Biochemist: The target is a halobacterial output domain-containing protein from Halolamina: MDRDNQGVAERVVGAVATVSGVDPLVLPPLYDAIDPDALDALVEGMTDGEVVFTYAECEITVTAAGVIDVEGSGPATRSAETVPTSN

The starting nanobody, numbered sequentially along its chain, is: DVQLVESGGGLVQPGGSLRLSCAASGDISGIKIMGWYRQAPGKQRELVATILSNGVTAYADSVKGRFTISRDNAKNTVYLQMNSLRPEDTAVYYCNANNSYYPYSEDGYWGQGTLVTVSS

A model of the two together, with the target as the first chain:
């Protein structure tokens, strides 16, 4: 069984929670920024490139390789985090 | 039954600019994603840029920073502003619209294409 049973959308929520130092369950719904199915489909279907959007007051960049970069626009935002591309 | 009409292609010198337009008509209420693809002679069709109905965009690495996709929801028209054009941007540019989020899917709607030639 392949290890790609988690979508990029779920990983974005986890990465933002880590940067923000909070439980993922207290973050706003990702759907308010981007349909999670749309994000997963775009990343899965791209050969190169990136998607950029704002979520939970962070600037999110997701590459075609599934690399997630989180940059804050708020006063206490941490630096970008590297997130594993698989599981 | 969606029709896509592209315009704006032409011949331009390197460093120049063009703006492509794609007007969607017909049963467009279900369209979730629109975008631009291109195909150079002897190459596979490749993604250039896409835009979701809520305005989120994605760009191929080769065009990021030079091309901008935008959408006028009232006119159901998507634009591609192409700046700092290079000879390797020469291709037929196709508009795509899709009722699913898989823009590479064979089930989408395609325009007939508009030729962009970048040559000195």
């Amino acid at each position: 069984m392949d290890r790609d049973n988690q979508g990029v959308a779920e990983r974005v929520v986890g990465a933002v929670a880590t940067v923000s130092g909070v439980d993922p369950l207290v973050l706003p719904p990702l759907y308010d920024a981007i349909d999670p199915d749309a994000l997963d489909a775009l990343v899965e279907g791209m050969t190169d490139g990136e998607v950029v959007f704002t979520y939970a007051e962070c600037e999110i960049t997701v590459t075609a390789a599934g690399v997630i970069d989180v940059e804050g626009s708020g006063p206490a935002t941490r630096s970008a985090e590297t997130v594993p591309t698989s599981n | 039954d969606v029709q896509l009409v592209e315009s704006g292609g032409g011949l331009v010198q390197p460093g120049g600019s063009l703006r492509l337009s794609c007007a969607a008509s017909g049963d467009i209420s279900g369209i979730k994603i629109m975008g631009w693809y291109r195909q150079a002679p002897g190459k596979q069709r490749e993604l250039v840029a896409t835009i979701l109905s809520n305005g989120v965009t994605a760009y191929a690495d080769s065009v990021k920073g030079r091309f901008t996709i935008s959408r006028d929801n009232a006119k159901n028209t998507v634009y591609l502003q192409m700046n700092s054009l290079r000879p390797e941007d020469t291709a037929v540019y196709y508009c795509n619209a899709n009722n699913s989020y898989y823009p590479y899917s064979e089930d989408g709607y395609w325009g007939q294409g508009t030729l962009v030639t970048v040559s000195s």

Structural biologist: All the structures and binding effects here come from computation, not measurement.

Biochemist: Is A58D predicted to strengthen binding to the target?

Structural biologist: No, predicted binding gets much weaker. Ala58, in the binder's CDR2, rests against target Val51, whereas the aspartate mutant has no reliable docked position. A charged group is probably costly to bury against that hydrophobic side chain.

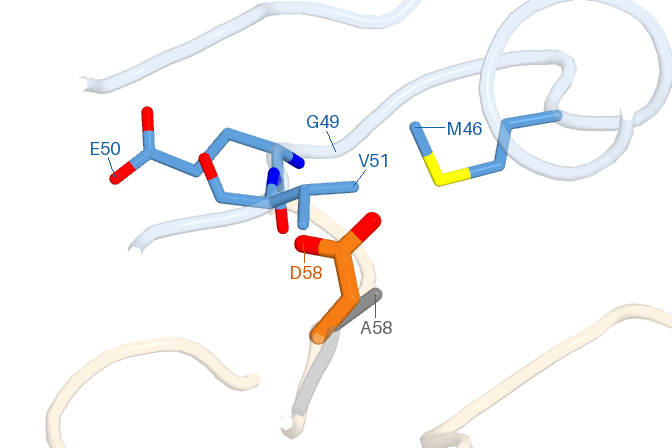
A58D overlaid on the parent's pose near target Met46, Glu50 and Val51, with the old side chain gray, the new one orange and target residues blue. Here and below, any dashes link polar atoms that lie close in one sampled model; only those that persist from model to model count as bonds in the text.

Biochemist: Up, down, or flat: predicted binding after T57A?

Structural biologist: Up. Threonine and alanine at this CDR2 position both just graze the target strand from Glu50 to Val52. Binder Tyr102 gains packing against target Glu44, but the local contacts don't explain the improvement. This mutant becomes the parent sequence.

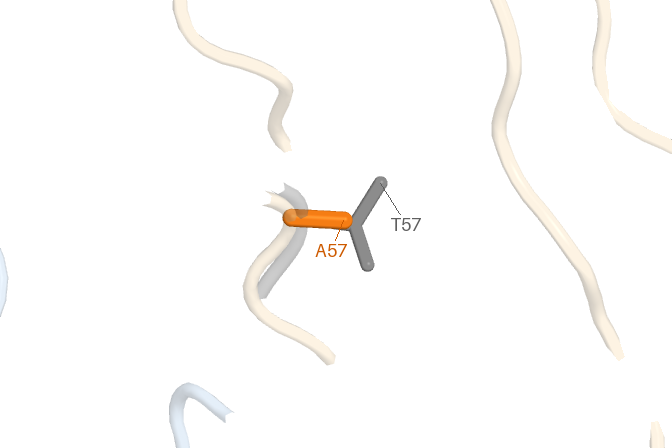
T57A, with no target residue near enough to draw.

Biochemist: Would I33G+Y104R be expected to disrupt binding?

Structural biologist: Yes, severely. Binder Ile33 in CDR1 lies against target Leu42, and Tyr104 in CDR3 brushes target Gly45; neither replacement holds a contact. Binder Tyr102 shifts to target Gly45, giving up Ala41 and its hydrogen bond to Glu44. Binder Tyr101 picks up Ala41, while binder Leu52 loses target Ala38. Uncovering Leu42 is a plausible cost, but either mutation could be responsible.

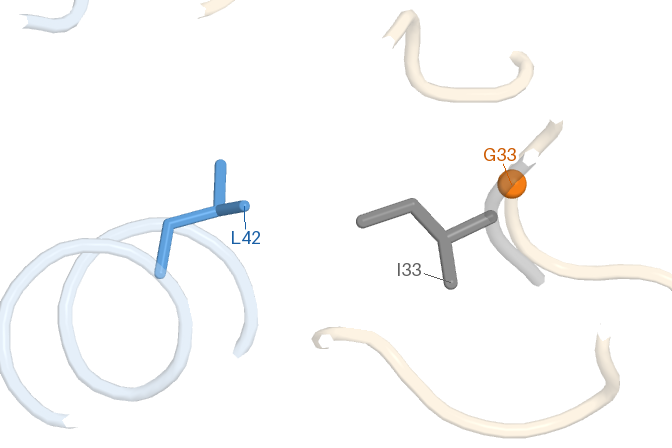
I33G beside target Leu42.

Biochemist: Is Y104G better, worse, or the same as the parent sequence in predicted binding?

Structural biologist: About the same. Glycine loses only the tyrosine's faint touch on target Gly45, so the ring seems to contribute little. The parent keeps Tyr104.

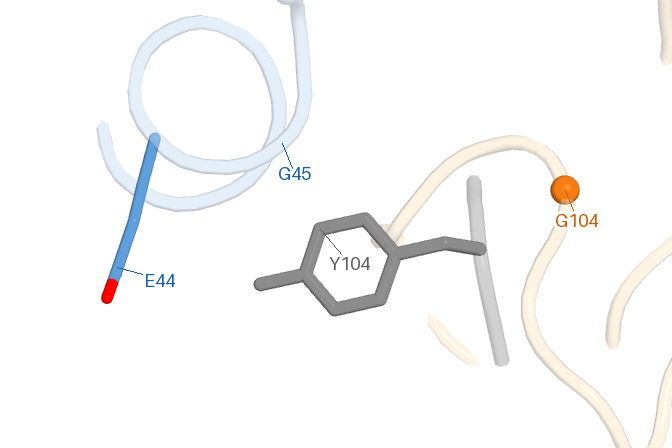
Y104G near target Glu44 and Gly45.

Biochemist: Is predicted binding preserved, improved, or reduced following A58R?

Structural biologist: Greatly reduced. In the parent, binder Ala58 nestles against target Met46 and Val51; with arginine, the model cannot place the binder confidently. Both charges fare badly here, suggesting a tight, nonpolar site.

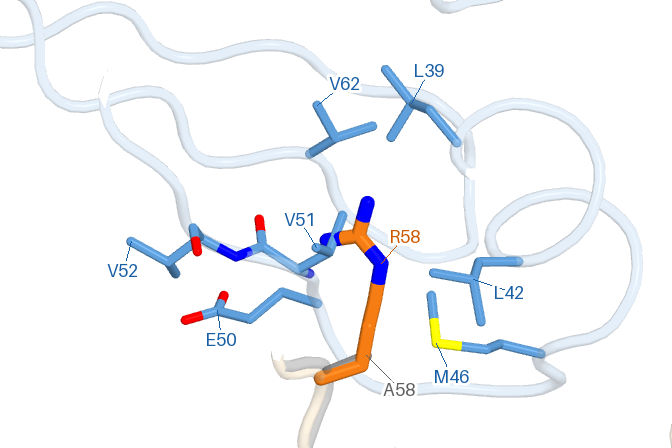
A58R overlaid on the parent's pose, among target residues including Leu42, Met46 and Val51.

Biochemist: Evaluate N54W+A57Y: a better, worse, or equivalent binder in the model?

Structural biologist: A much worse predicted binder. Asn54 in CDR2 hydrogen-bonds to the backbone of target Ala33, and tryptophan keeps no stable contact in its place. Binder Tyr57 goes beyond alanine's light touch, packing against target Val52 and forming a backbone hydrogen bond with it, but binder Tyr102 loses its packing against target Glu44. The lost asparagine bond may matter, though the two mutations can't be separated.

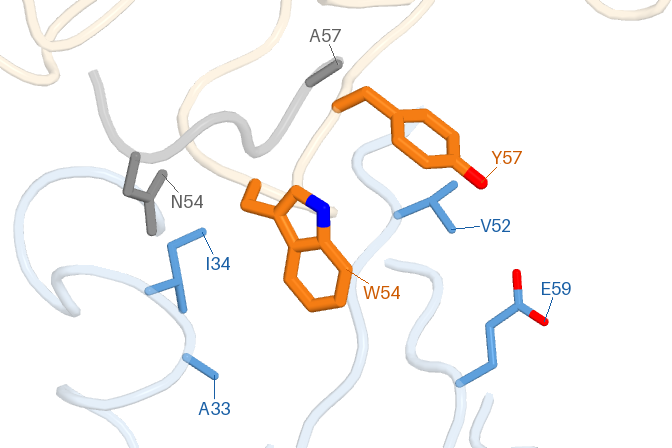
N54W+A57Y with target Ala33, Ile34, Val52 and Glu59.

Biochemist: Does A57V+Y102L strengthen binding in the prediction?

Structural biologist: No, predicted binding is far weaker. Binder Val57 only skims the target strand, much as alanine does. In CDR3, Tyr102 lies against target Ala41 and Glu44 and hydrogen-bonds to the glutamate, while leucine has no side-chain donor and scarcely reaches Ala41. That is the more visible loss, but valine may share the blame.

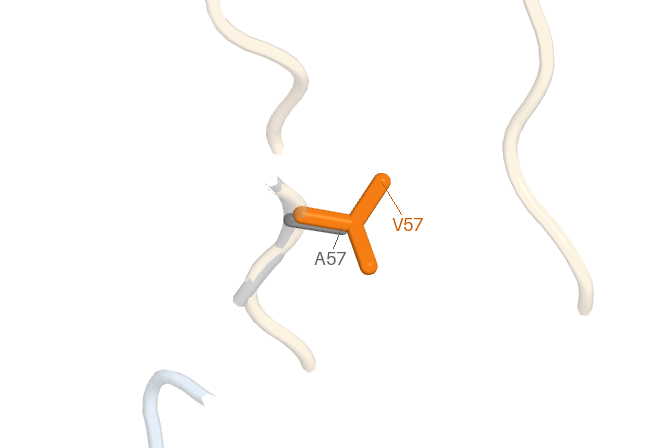
A57V, with no target residue close enough to show.

Biochemist: After A57M+A58F, is computed binding up, down, or flat?

Structural biologist: Sharply down. The two CDR2 alanines sit along the target strand, with Ala58 against target Met46 and Val51, and enlarging both leaves no dependable model of the complex. Phenylalanine is nonpolar, so crowding at 58 is a reasonable guess, although the methionine could also contribute.

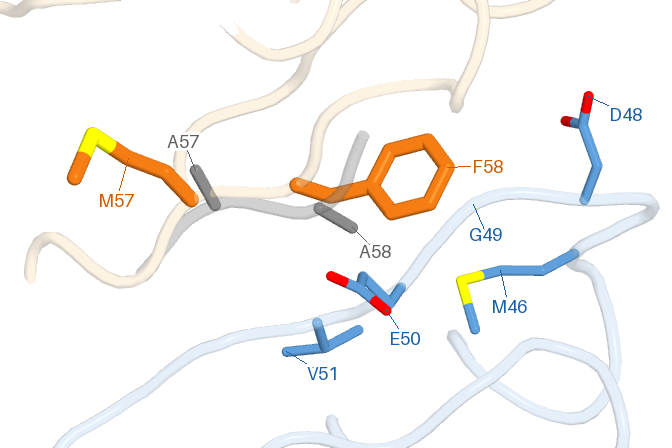
A57M+A58F near target Met46, Glu50 and Val51.

Biochemist: Would Y104H disrupt binding in the model?

Structural biologist: No, predicted binding looks undisturbed. Where the binder's tyrosine brushes target Gly45, histidine packs against it and hydrogen-bonds to its backbone. Those additions bring no clear benefit, perhaps because an exposed hydrogen bond merely replaces one to water. The parent sequence is unchanged.

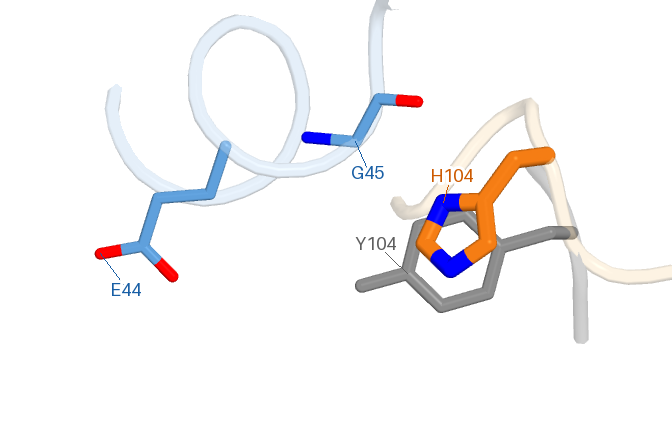
Y104H beside target Glu44 and Gly45.

Biochemist: How does Y101G compare with the parent sequence for predicted binding: better, worse, or the same?

Structural biologist: Far worse. Tyr101 in CDR3 hydrogen-bonds to target Asp35 and covers Ala38 on the target helix. With glycine, the binder's placement becomes uncertain. Removing the ring probably sacrifices that coverage and may also make the loop floppier.

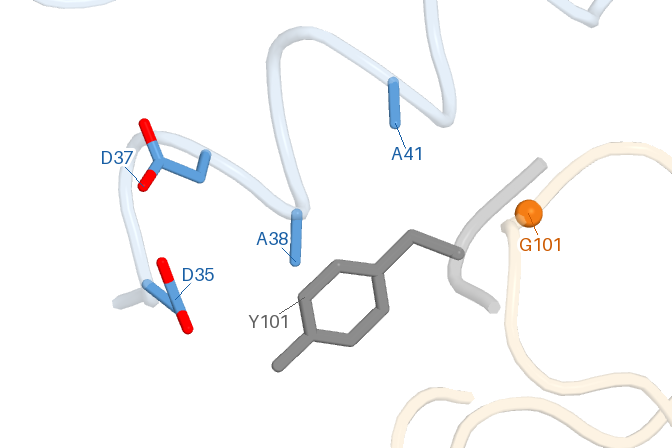
Y101G near target Asp35, Asp37, Ala38 and Ala41.

Biochemist: Following I33L+Y102R, is binding expected to be preserved, improved, or reduced?

Structural biologist: Greatly improved. Binder Leu33 packs against target Leu42, as isoleucine does. Arg102 trades the tyrosine's Ala41 contact and hydrogen bond for a salt bridge to target Glu44, while lying against both Glu44 and Gly45. Binder Tyr101 loses its hydrogen bond to target Asp35. A positive charge meeting this acidic helix is an appealing explanation, but the pair shares the credit. Both mutations enter the parent sequence.

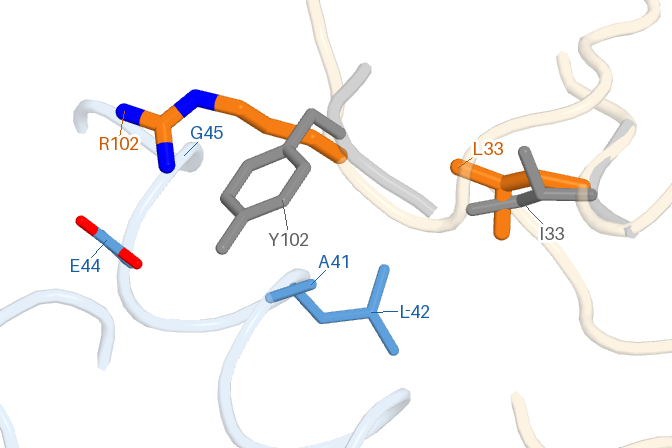
I33L+Y102R with target Ala41, Leu42, Glu44 and Gly45.

Biochemist: Evaluate A57I: is it predicted to be a better, worse, or equivalent binder?

Structural biologist: A far worse one. In the current parent, binder Ala57 makes a backbone hydrogen bond with target Val52, and isoleucine keeps it. The losses lie elsewhere: binder Leu33 comes off target Leu42, binder Leu52 off target Ala38, and binder Arg102 no longer packs against target Glu44. A larger, branched side chain may alter how the binder sits, which would also fit alanine outperforming threonine.

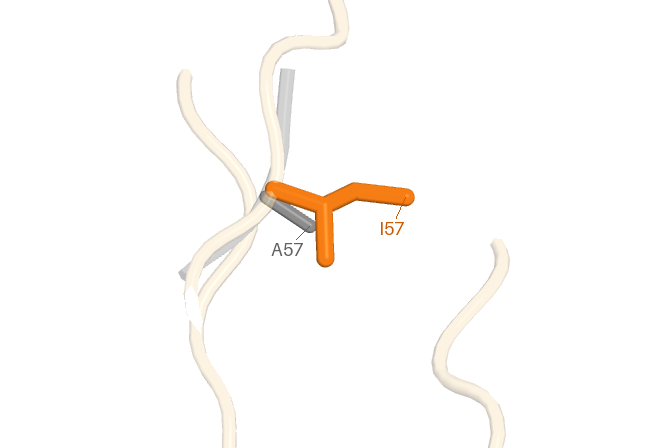
A57I, with no target residue within drawing distance.

Biochemist: Does Y101L+R102I strengthen predicted binding?

Structural biologist: No, it weakens it greatly. Binder Leu101 still covers target Ala38, as the tyrosine does, but Ile102 makes no lasting contact, so the salt bridge to target Glu44 and the packing against Glu44 and Gly45 disappear. That is the likelier cost, though this mutant doesn't show that leucine at 101 is harmless.

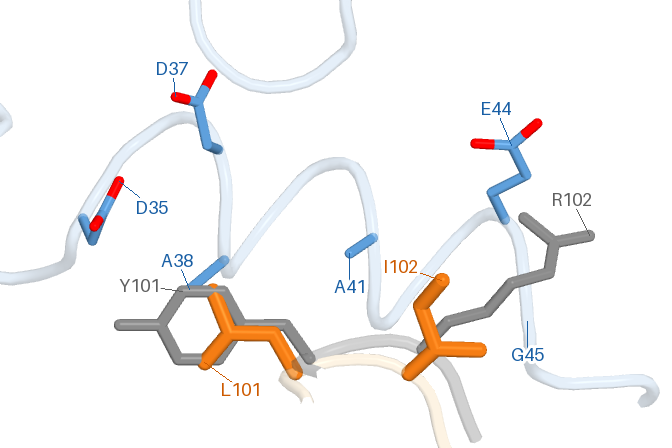
Y101L+R102I along the target surface, including Asp35, Ala38, Glu44 and Gly45.

Biochemist: Up, down, or flat: modelled binding after A58R+Y101F?

Structural biologist: Far down. The parent has Ala58 against target Met46 and Val51, and Tyr101 against target Ala38, but the mutant yields no trustworthy binding arrangement. A58R alone has the same effect in an earlier parent, so it is probably sufficient here, and we learn little about losing the tyrosine hydroxyl.

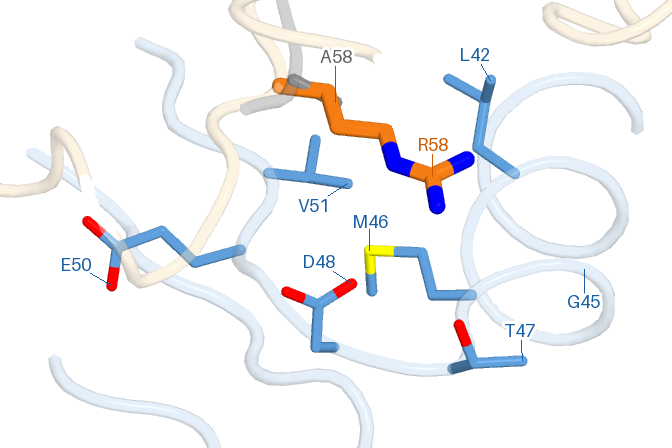
A58R among target residues including Leu42, Met46, Asp48 and Val51.

Biochemist: Would A57G be predicted to disrupt binding?

Structural biologist: No, it looks essentially undisturbed. Binder Gly57 retains the hydrogen bond to target Val52, which uses only backbone atoms. The methyl group seems dispensable, consistent with a preference for small residues here. Ala57 stays in the parent.

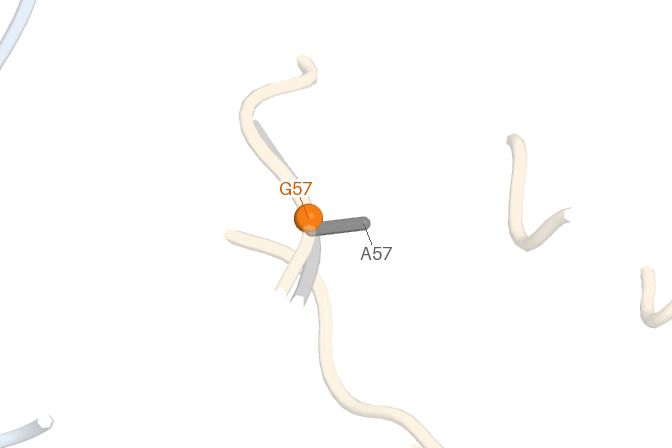
A57G, with no target residue near enough to appear.

Biochemist: Is R102G expected to bind better than the parent sequence, worse, or the same?

Structural biologist: Much worse. Glycine only grazes target Ala41, giving up the arginine's salt bridge to Glu44 and its packing against Glu44 and Gly45. Binder Pro103 also loses target Leu42. Binder Tyr101 regains its hydrogen bond to target Asp35 and adds contact with Asp37, without making up the difference. This single mutation supports an important role for Arg102, though added loop flexibility may contribute to the drop.

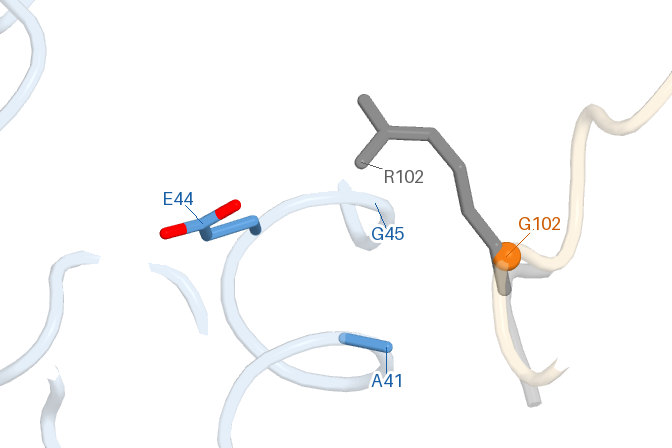
R102G near target Ala41, Glu44 and Gly45.

Biochemist: Which design comes out best overall?

Structural biologist: The one carrying I33L+T57A+Y102R, which has a confidently modelled interface and is predicted to bind far better than the start. Its sequence is: DVQLVESGGGLVQPGGSLRLSCAASGDISGIKLMGWYRQAPGKQRELVATILSNGVAAYADSVKGRFTISRDNAKNTVYLQMNSLRPEDTAVYYCNANNSYRPYSEDGYWGQGTLVTVSS

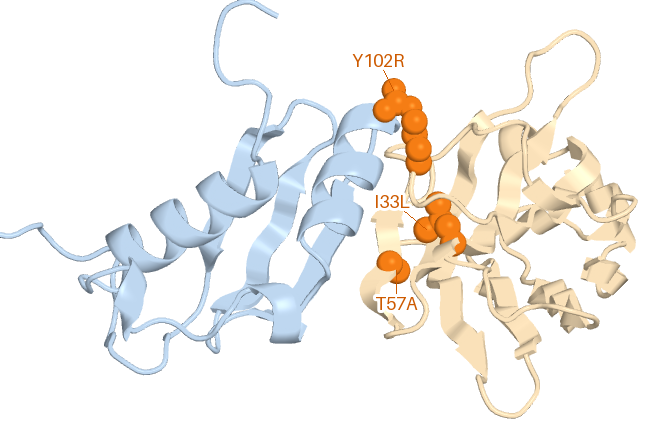
The whole final complex, with the target pale blue, the binder pale orange and the side chains that differ from the start as orange spheres.

Biochemist: What does this target want from a binder?

Structural biologist: The predictions favor a close fit to its strand and the neighboring helix. Along the strand, binder Ala57 and Tyr59 pair through their backbones with target Val52 and Glu50, and binder Lys64 forms a salt bridge to Glu50. Binder position 57 does best with alanine or glycine, and 58 with alanine against target Met46 and Val51.

Hydrophobic side chains cover the target's nonpolar patch: binder Leu33, Leu52 and Pro103 meet Leu42, binder Leu47 meets Met46, and binder Val56 meets Ile34 and Phe53. Binder Asn54 adds a hydrogen bond to the backbone of target Ala33. Several of these positions are never varied, so their roles rest on the modelled structure alone.

In CDR3, the predictions favor a substantial side chain such as Tyr101 over target Ala38, and a long, positive Arg102 reaching target Glu44, while position 104 tolerates glycine or histidine. They argue against charge or bulk at 58, large or branched residues at 57, glycine at 101 or 102, and probably aliphatic residues at 102, which cannot pair with the glutamate.